Student: The target is a bacterial GTP-binding protein, possibly just one domain of it: MFGESHDLLHEFPEHKERIHQLKMENHHFARLFTQYDELEHEIHRIQQGIETPSDETVENLKKQRLYLKDQLLAMINQH

The starting binder is a nanobody, numbered sequentially along its chain: QVQLQESGGGLVMTGGSLRLSCAVSGRTDDIFLVAWFRQAPGKEREFVSGMFWVGGITYSADSVKDRFTISRDKTKNTVYLQMNSLKPEDTAVYYCAAREPGKGLRRTDAADYDYWGQGTQVTVSS

Predicted starting complex, target first:
Amino acid sequence: MFGESHDLLHEFPEHKERIHQLKMENHHFARLFTQYDELEHEIHRIQQGIETPSDETVENLKKQRLYLKDQLLAMINQH
Amino acid sequence: QVQLQESGGGLVMTGGSLRLSCAVSGRTDDIFLVAWFRQAPGKEREFVSGMFWVGGITYSADSVKDRFTISRDKTKNTVYLQMNSLKPEDTAVYYCAAREPGKGLRRTDAADYDYWGQGTQVTVSS
Repeated sequence: MFGESHDLLHEFPEHKERIHQLKMENHHFARLFTQYDELEHEIHRIQQGIETPSDETVENLKKQRLYLKDQLLAMINQH
Repeated sequence: QVQLQESGGGLVMTGGSLRLSCAVSGRTDDIFLVAWFRQAPGKEREFVSGMFWVGGITYSADSVKDRFTISRDKTKNTVYLQMNSLKPEDTAVYYCAAREPGKGLRRTDAADYDYWGQGTQVTVSS
């Protein structure tokens, strides 16, 4: 499917404009957002059973996702 | 582009330790994953250990996870592979590799890594 759903945009629709602005204007934000998006899709593939890594690997992926999410939210909330 | 240069390989006895280094230079801002792969004669490259460039969470192949540790020195842009309790089956050329985002997250597939070093030989003797 073209145009995948992003967890961050759906979790925080009130920040949609800010996110789009940051993606266009801030290369660091755009890089981290792409990393978050790819990680989110990988975790969804695991949850769907398409990939079956070890429980330790899944836990580590979720920790990385949380780290990226926190970094992205901090940037969204700054002026 | 990103450039990678491995060092630290050599001959070591079974049970010994060795620390590999990978100097990372160029456009490091875009690195998503960095990993070590190895290739024994007549075999395909296989994943050894990797880490996320941002945040530093690591992941390793089951065969080495209790013996090998990947780490990074941010001040030197250098990635390390600490190899302990070495076995003859660890004998291989070890490669440092890096991957940008945008290709989906296939952390352990060599085909998805964009940048490669030239390799460093590790030989573990009985």

Tutor: Structures and outcomes here are all computed rather than measured, with each effect judged by comparing predicted interfaces.

Student: True or false: Val54→Ile in the binder's CDR2 changes predicted binding very little.

Tutor: True. Both residues rest against the target's Leu32 and Tyr67 and make a backbone hydrogen bond to its Gln64. This hydrophobic patch seems to accept the extra carbon without rewarding it. The starting design remains the parent, our best so far.

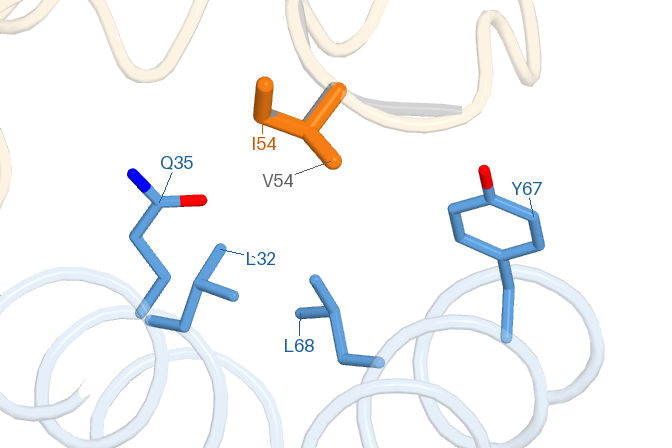
Val54→Ile near target Leu32 and Tyr67, with the old side chain gray, the new one orange and target residues blue. The close-ups each come from a single predicted structure, whose polar contacts are dashed; only those that persist from model to model count as bonds in the text.

Student: Is the Phe52→Gln mutant predicted to bind worse than the parent?

Tutor: Yes, worse. Phe52, in CDR2, lies against the target's Leu39, Leu61 and Gln64, while the mutant cannot be placed reliably. Polar glutamine is probably a poor substitute for a ring covering two leucines.

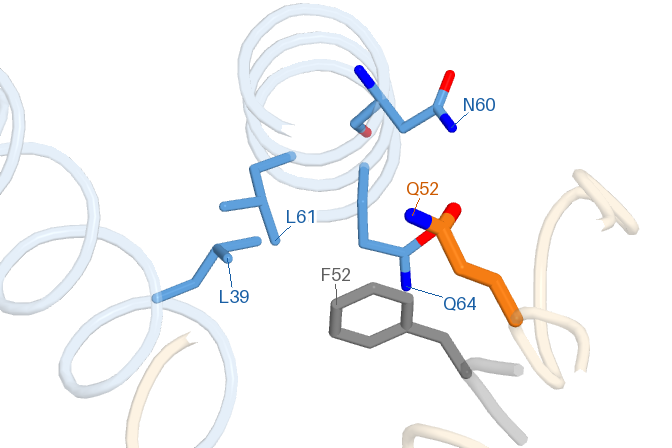
Phe52→Gln beside target Leu39, Leu61 and Gln64.

Student: Does binding survive Phe32→Ile with Phe52→Leu intact?

Tutor: No, it is predicted to weaken. The CDR1 ring of Phe32 sits on the target's Gln35 and Glu38. With both rings replaced, the binding position becomes uncertain. Hydrophobicity alone may not be enough, though we can't divide the blame between the mutations.

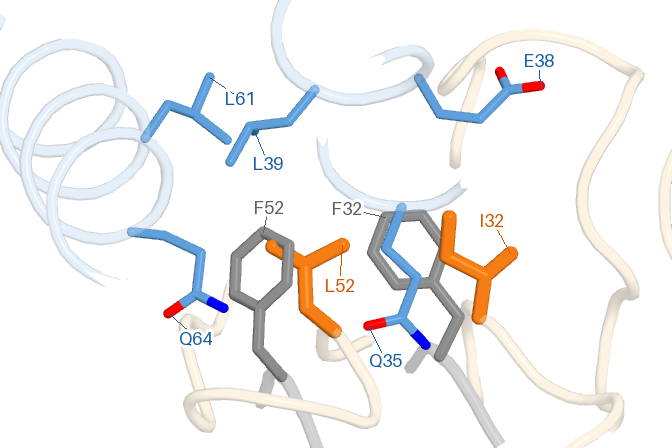
Phe32→Ile and Phe52→Leu with target Gln35, Glu38, Leu39 and Leu61.

Student: Would a mutant with Gly55→Ser and Leu105→Asn bind less well?

Tutor: No, about as well, by prediction. In CDR2, Gly55 only grazes the target's Gln64 and Tyr67, whereas serine hydrogen-bonds to the first and touches the second. In CDR3, Asn105 gives up leucine's packing against target Leu39 and Glu42. The binder's Val54 and Lys103 also lose contacts, so gains and losses may cancel. The parent stays.

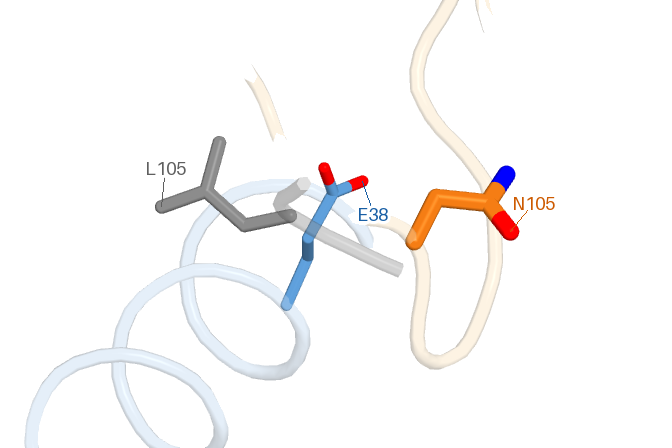
Leu105→Asn near target Glu38, with the old binder overlaid on the new pose.

Student: What is your verdict on Gly55→Tyr with Ile57→Leu: a help, a hindrance or neither?

Tutor: A predicted hindrance. The parent's Ile57, in CDR2, contacts the target's Asn60 and Gln64, but the mutant has no dependable docking arrangement. Tyrosine may crowd the space glycine leaves, or leucine may have an unsuitable shape.

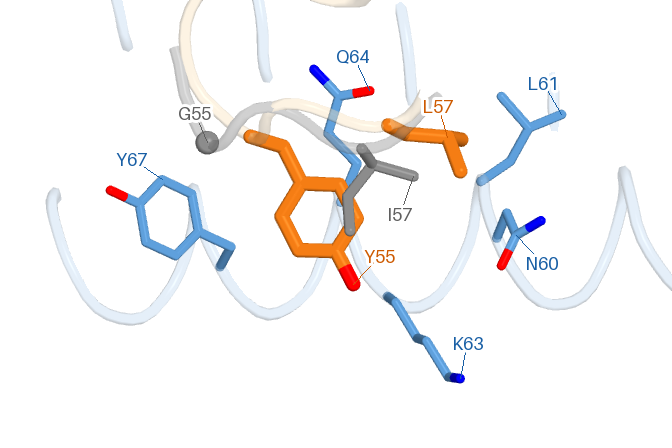
Gly55→Tyr and Ile57→Leu near target Asn60, Gln64 and Tyr67.

Student: True or false: Asp29→Gln with Val54→Ile makes a weaker binder.

Tutor: False; predicted binding barely shifts. In CDR1, Asp29 makes a backbone hydrogen bond to the target's Arg31, and glutamine leans against that arginine instead. Ile54 keeps valine's contacts. It looks like an even trade, and neither mutation is kept.

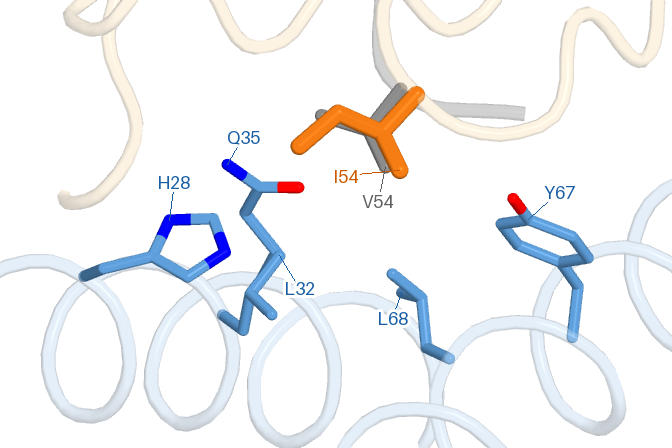
Val54→Ile beside target Leu32, Tyr67 and Leu68.

Student: True or false: Phe32→Tyr with Pro101→Ala makes little difference.

Tutor: False; predicted binding improves greatly, and this becomes the parent. Tyr32 still lies on the target's Gln35 and Glu38, and Ala101, in CDR3, keeps proline's contacts with target Thr34 and Gln35. The binder's Arg107 gains packing against target Glu42, while its Leu105 leaves Leu39 and Glu42.

Student: Why such a large effect?

Tutor: The contacts don't explain it. A hydroxyl may suit those polar neighbours, and alanine may let the loop relax, but neither can take sole credit.

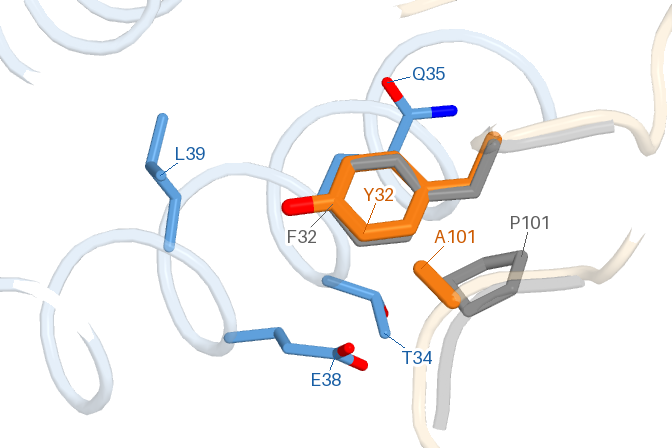
Phe32→Tyr and Pro101→Ala against target Thr34, Gln35 and Glu38.

Student: On this new parent, is the Val54→Ile mutant worse at binding?

Tutor: No, the predictions are comparable. The contacts with target Leu32, Tyr67 and Gln64 persist, so the larger side chain again adds nothing evident. Valine stays.

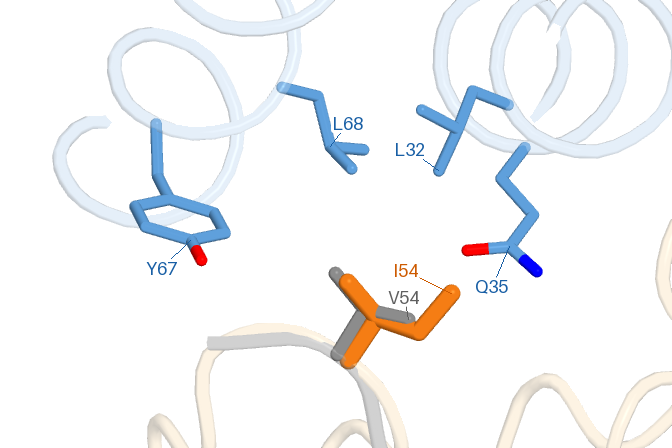
Val54→Ile with target Leu32, Gln35, Tyr67 and Leu68.

Student: Does binding come through Tyr32→Thr with Leu105→Met intact?

Tutor: No, it weakens sharply in the prediction, and the mutant has no trustworthy pose. In the parent, Leu105 merely brushes the target's Glu38 and Arg45, whereas Tyr32 packs against Gln35 and Glu38. That makes the lost ring the likelier cause, although this pair cannot establish it.

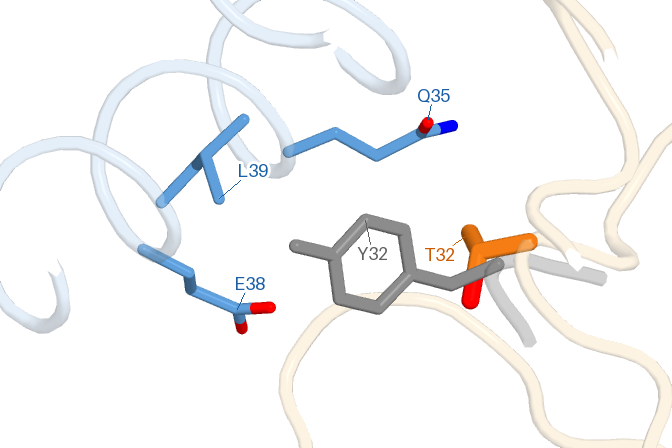
Tyr32→Thr near target Gln35, Glu38 and Leu39.

Student: Would Asp29→Glu with Leu105→Gly bind less well than the parent?

Tutor: No, it is expected to bind better, and both mutations carry forward. The longer Glu29 keeps the backbone hydrogen bond to target Arg31 and adds packing against it. Gly105 replaces a little-used side chain and makes a backbone hydrogen bond to target Arg45. The binder's Gly104 also gains one to Glu38, and its Arg106 forms a salt bridge with Glu51. Glycine's flexibility may help CDR3 settle, though either mutation could drive the gain.

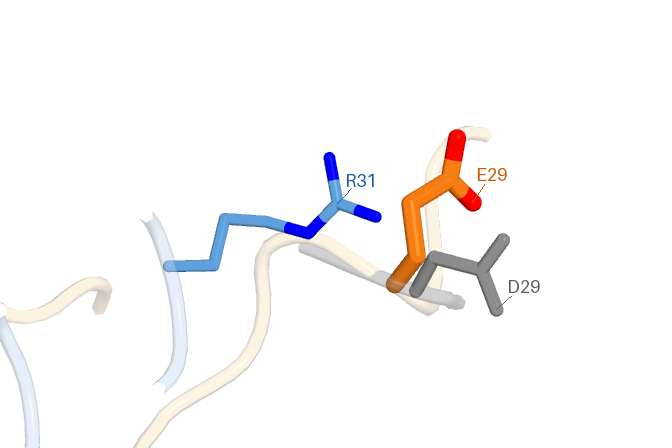
Asp29→Glu beside target Arg31.

Student: Is Val54→Lys with Thr58→Tyr a help, a hindrance or neither?

Tutor: A hindrance, as modelled. Both CDR2 positions keep their backbone hydrogen bonds, 54 to target Gln64 and 58 to target Asn60. But lysine loses valine's packing on Leu32 and Tyr67, and the binder's Gly104 lets go of Glu38. A charged side chain plausibly suits that hydrophobic patch poorly, though Tyr58 may contribute.

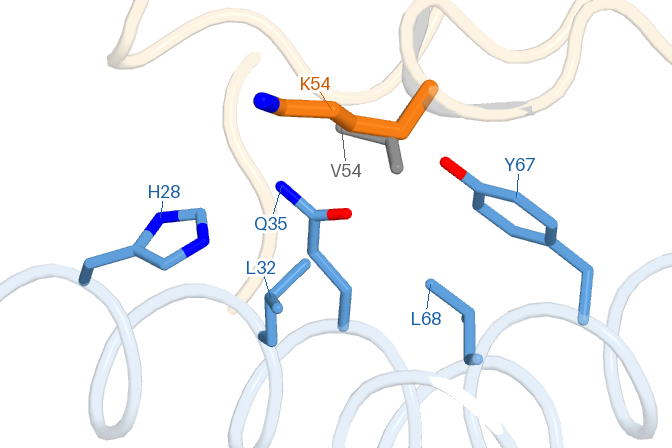
Val54→Lys near target Leu32, Tyr67 and Leu68.

Student: True or false: Tyr32→Thr alone makes the binder weaker.

Tutor: True, it is predicted to be much weaker. Threonine still touches the target's Gln35 but no longer reaches Glu38. The binder's Phe52 also loses target Leu39, and its Ala101 loses Thr34 and Gln35. This single mutation suggests that the ring supports packing by the other two loops as well as its own.

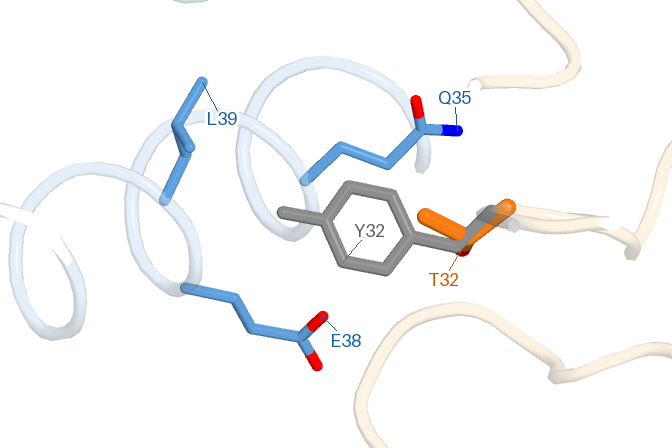
Tyr32→Thr facing target Gln35, Glu38 and Leu39.

Student: True or false: Ile57→Tyr leaves binding nearly unchanged.

Tutor: False; computed binding improves, giving us a new parent. Isoleucine touches the target's Asn60 and Gln64, while tyrosine lies against Lys63 and Gln64. A broad ring with a polar tip probably suits those long side chains. The gain comes despite the binder's Gly104 losing its hydrogen bond to target Glu38.

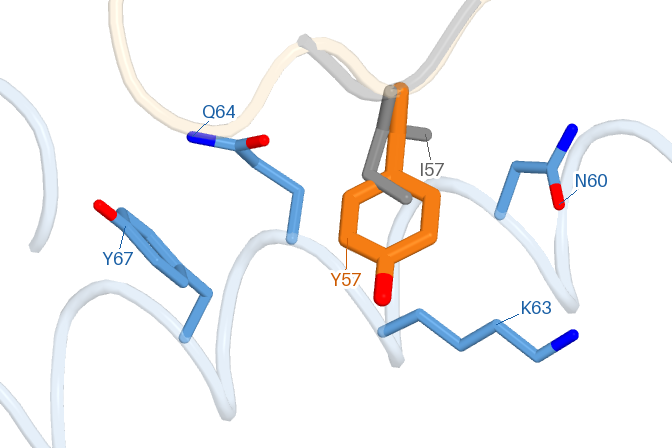
Ile57→Tyr among target Asn60, Lys63, Gln64 and Tyr67.

Student: Is the mutant with Glu29→Asp and Ala101→Pro worse than that parent?

Tutor: Yes, it is predicted to be worse. The shorter Asp29 scarcely reaches target Arg31. Pro101 keeps alanine's contacts with Thr34 and Gln35, but the binder's Arg106 stops packing against target Glu51. Lost reach, a stiffer CDR3 or both could be responsible.

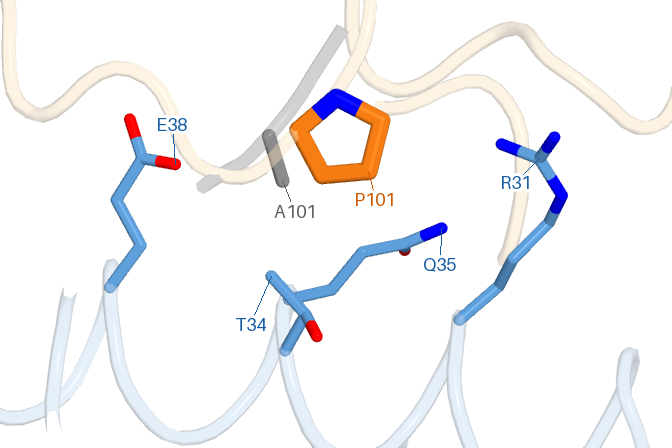
Ala101→Pro near target Thr34, Gln35 and Glu38.

Student: Does binding survive Arg106→Glu intact?

Tutor: Yes, essentially intact in the prediction. Arginine's packing and salt bridge with target Glu51 give way to two negative charges close together, so the contacts don't explain the tie. Glu51 lies in a loop, which perhaps can adjust. The parent keeps arginine.

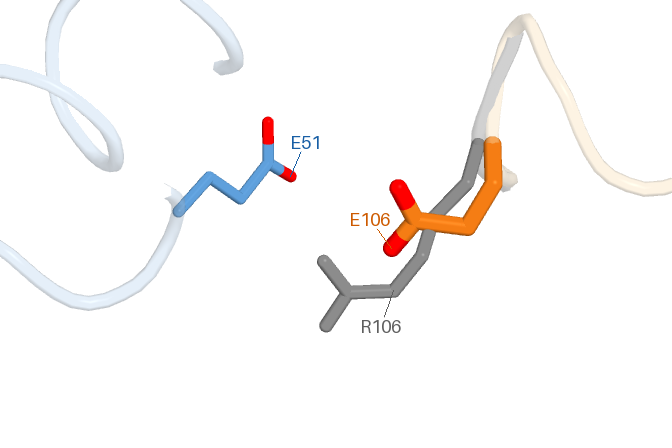
Arg106→Glu beside target Glu51.

Student: Would Val54→Ile with Tyr57→Pro bind less well?

Tutor: Yes, less well, as predicted. Ile54 shifts onto the target's Tyr67 and Leu68, and Pro57 touches Asn60 and Gln64 but misses Lys63. The binder's Thr58 loses its hydrogen bond to Asn60, and its Arg107 loses packing on Glu42 and Leu61. New backbone hydrogen bonds from binder Gly55, Gly104 and Gly105 don't compensate. Since Val54→Ile is neutral on earlier parents, proline is the likelier cause, removing the ring and constraining CDR2.

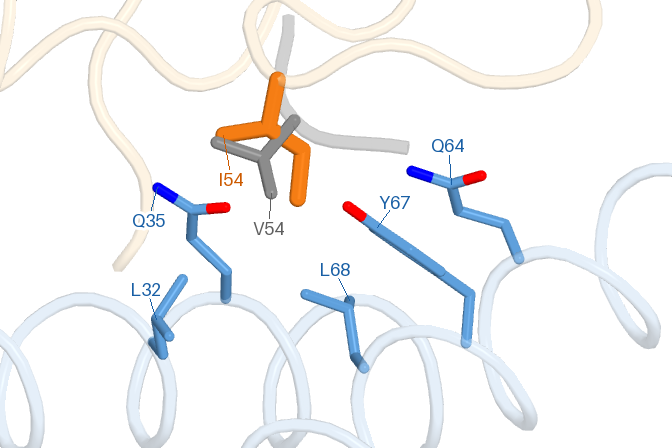
Val54→Ile with target Leu32, Gln64, Tyr67 and Leu68.

Student: Could you give me your verdict on Glu29→Asp with Tyr57→Ile?

Tutor: A predicted hindrance. Asp29 forms a salt bridge with target Arg31 but lacks glutamate's packing, and Ile57 returns from Lys63 to Asn60. That undoes a mutation that helps by itself, so losing tyrosine could account for the decline without any effect from position 29.

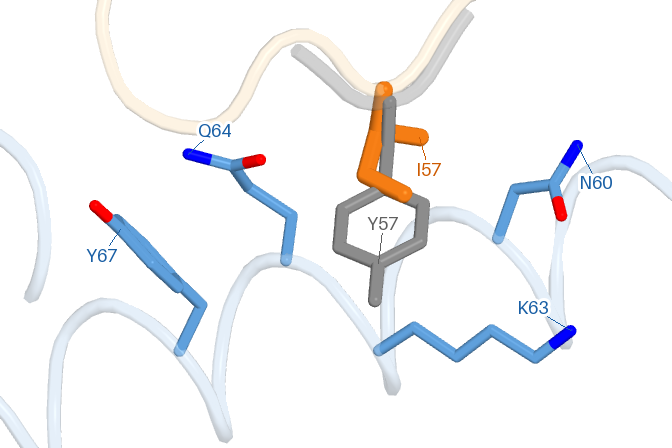
Tyr57→Ile near target Asn60, Lys63 and Gln64.

Student: True or false: Tyr32→Phe with Ala101→Asp weakens the binder.

Tutor: True, and the predicted loss is large. Yet Phe32 still contacts the target's Gln35 and Glu38, and Asp101 keeps Thr34 and Gln35, even adding a hydrogen bond to the latter. The contacts don't account for the drop. The missing hydroxyl may matter, or aspartate may be unwelcome near the acidic Glu38.

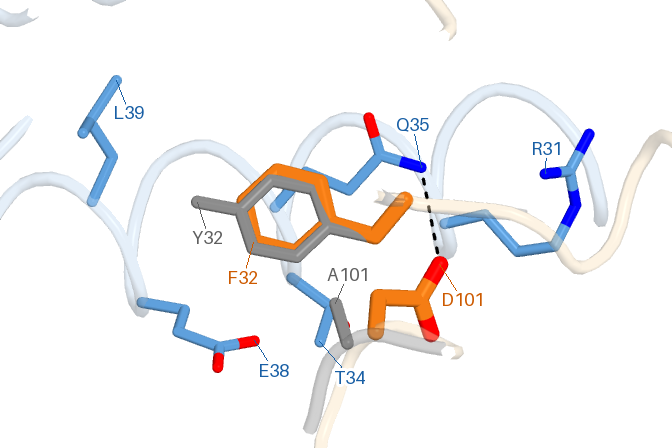
Tyr32→Phe and Ala101→Asp against target Thr34, Gln35 and Glu38.

Student: True or false: Arg99→Asp with Gly102→Gln hardly affects binding.

Tutor: False; predicted binding deteriorates severely. Both CDR3 residues hold the target's Glu38 in the parent, Arg99 by a salt bridge and Gly102 by a backbone hydrogen bond. Asp99 finds no stable partner, and Gln102 only skims Glu38. The binder's Arg106 also loses packing on Glu51. A salt bridge from binder Asp30 to Arg31 and a hydrogen bond from binder Gly105 to Glu38 don't rescue it. Reversing the charge and replacing glycine could each disrupt the grip.

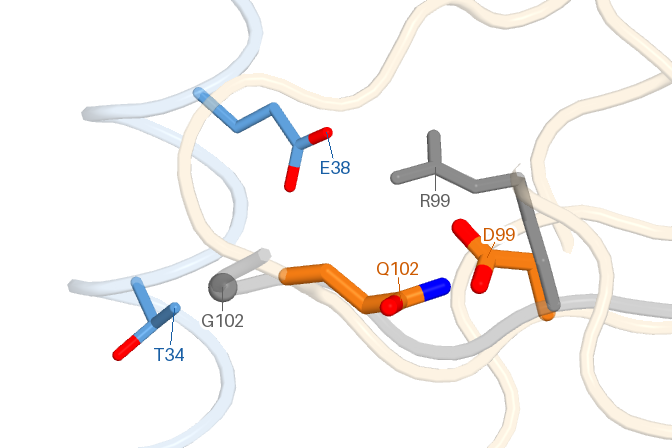
Arg99→Asp and Gly102→Gln near target Thr34 and Glu38.

Student: Which design comes out best overall?

Tutor: The parent carrying Asp29→Glu, Phe32→Tyr, Ile57→Tyr, Pro101→Ala and Leu105→Gly. It has a confidently modelled interface and is predicted to bind far better than the starting design: QVQLQESGGGLVMTGGSLRLSCAVSGRTEDIYLVAWFRQAPGKEREFVSGMFWVGGYTYSADSVKDRFTISRDKTKNTVYLQMNSLKPEDTAVYYCAAREAGKGGRRTDAADYDYWGQGTQVTVSS

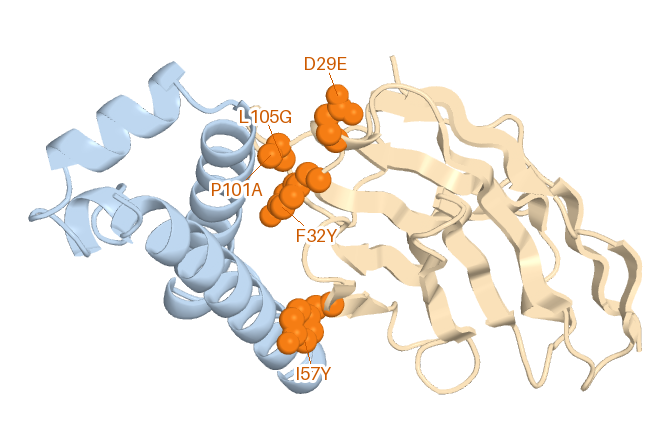
The final complex, with the target pale blue, the binder pale orange and side chains that differ from the start as orange spheres.

Student: So what does this target want from a binder?

Tutor: The predictions favor aromatic rings at three binder positions, all facing target helices: Tyr32 on Gln35 and Glu38, Phe52 on Leu39, Leu61 and Gln64, and Tyr57 on Lys63 and Gln64. Single mutations support each. At binder position 54, valine or isoleucine suits the patch formed by target Leu32 and Tyr67.

Around those, the favored design meets the target's acids with positive charge: binder Arg99 pairs with Glu38, Arg107 with Glu42 and framework Lys65 with Glu56, although the last two are never mutated. It also has small CDR3 residues, Ala101, Gly102 and Gly105, and Glu29 reaching target Arg31. Evidence for those four and Arg99 comes only from paired mutations.

The predictions argue against losing any of the three rings and, less certainly, against lysine at binder position 54, tyrosine at 55, proline at 57 or aspartate at 99 or 101. Position 106 tolerates a charge reversal, a reminder that a salt bridge in a model need not mean stronger predicted binding.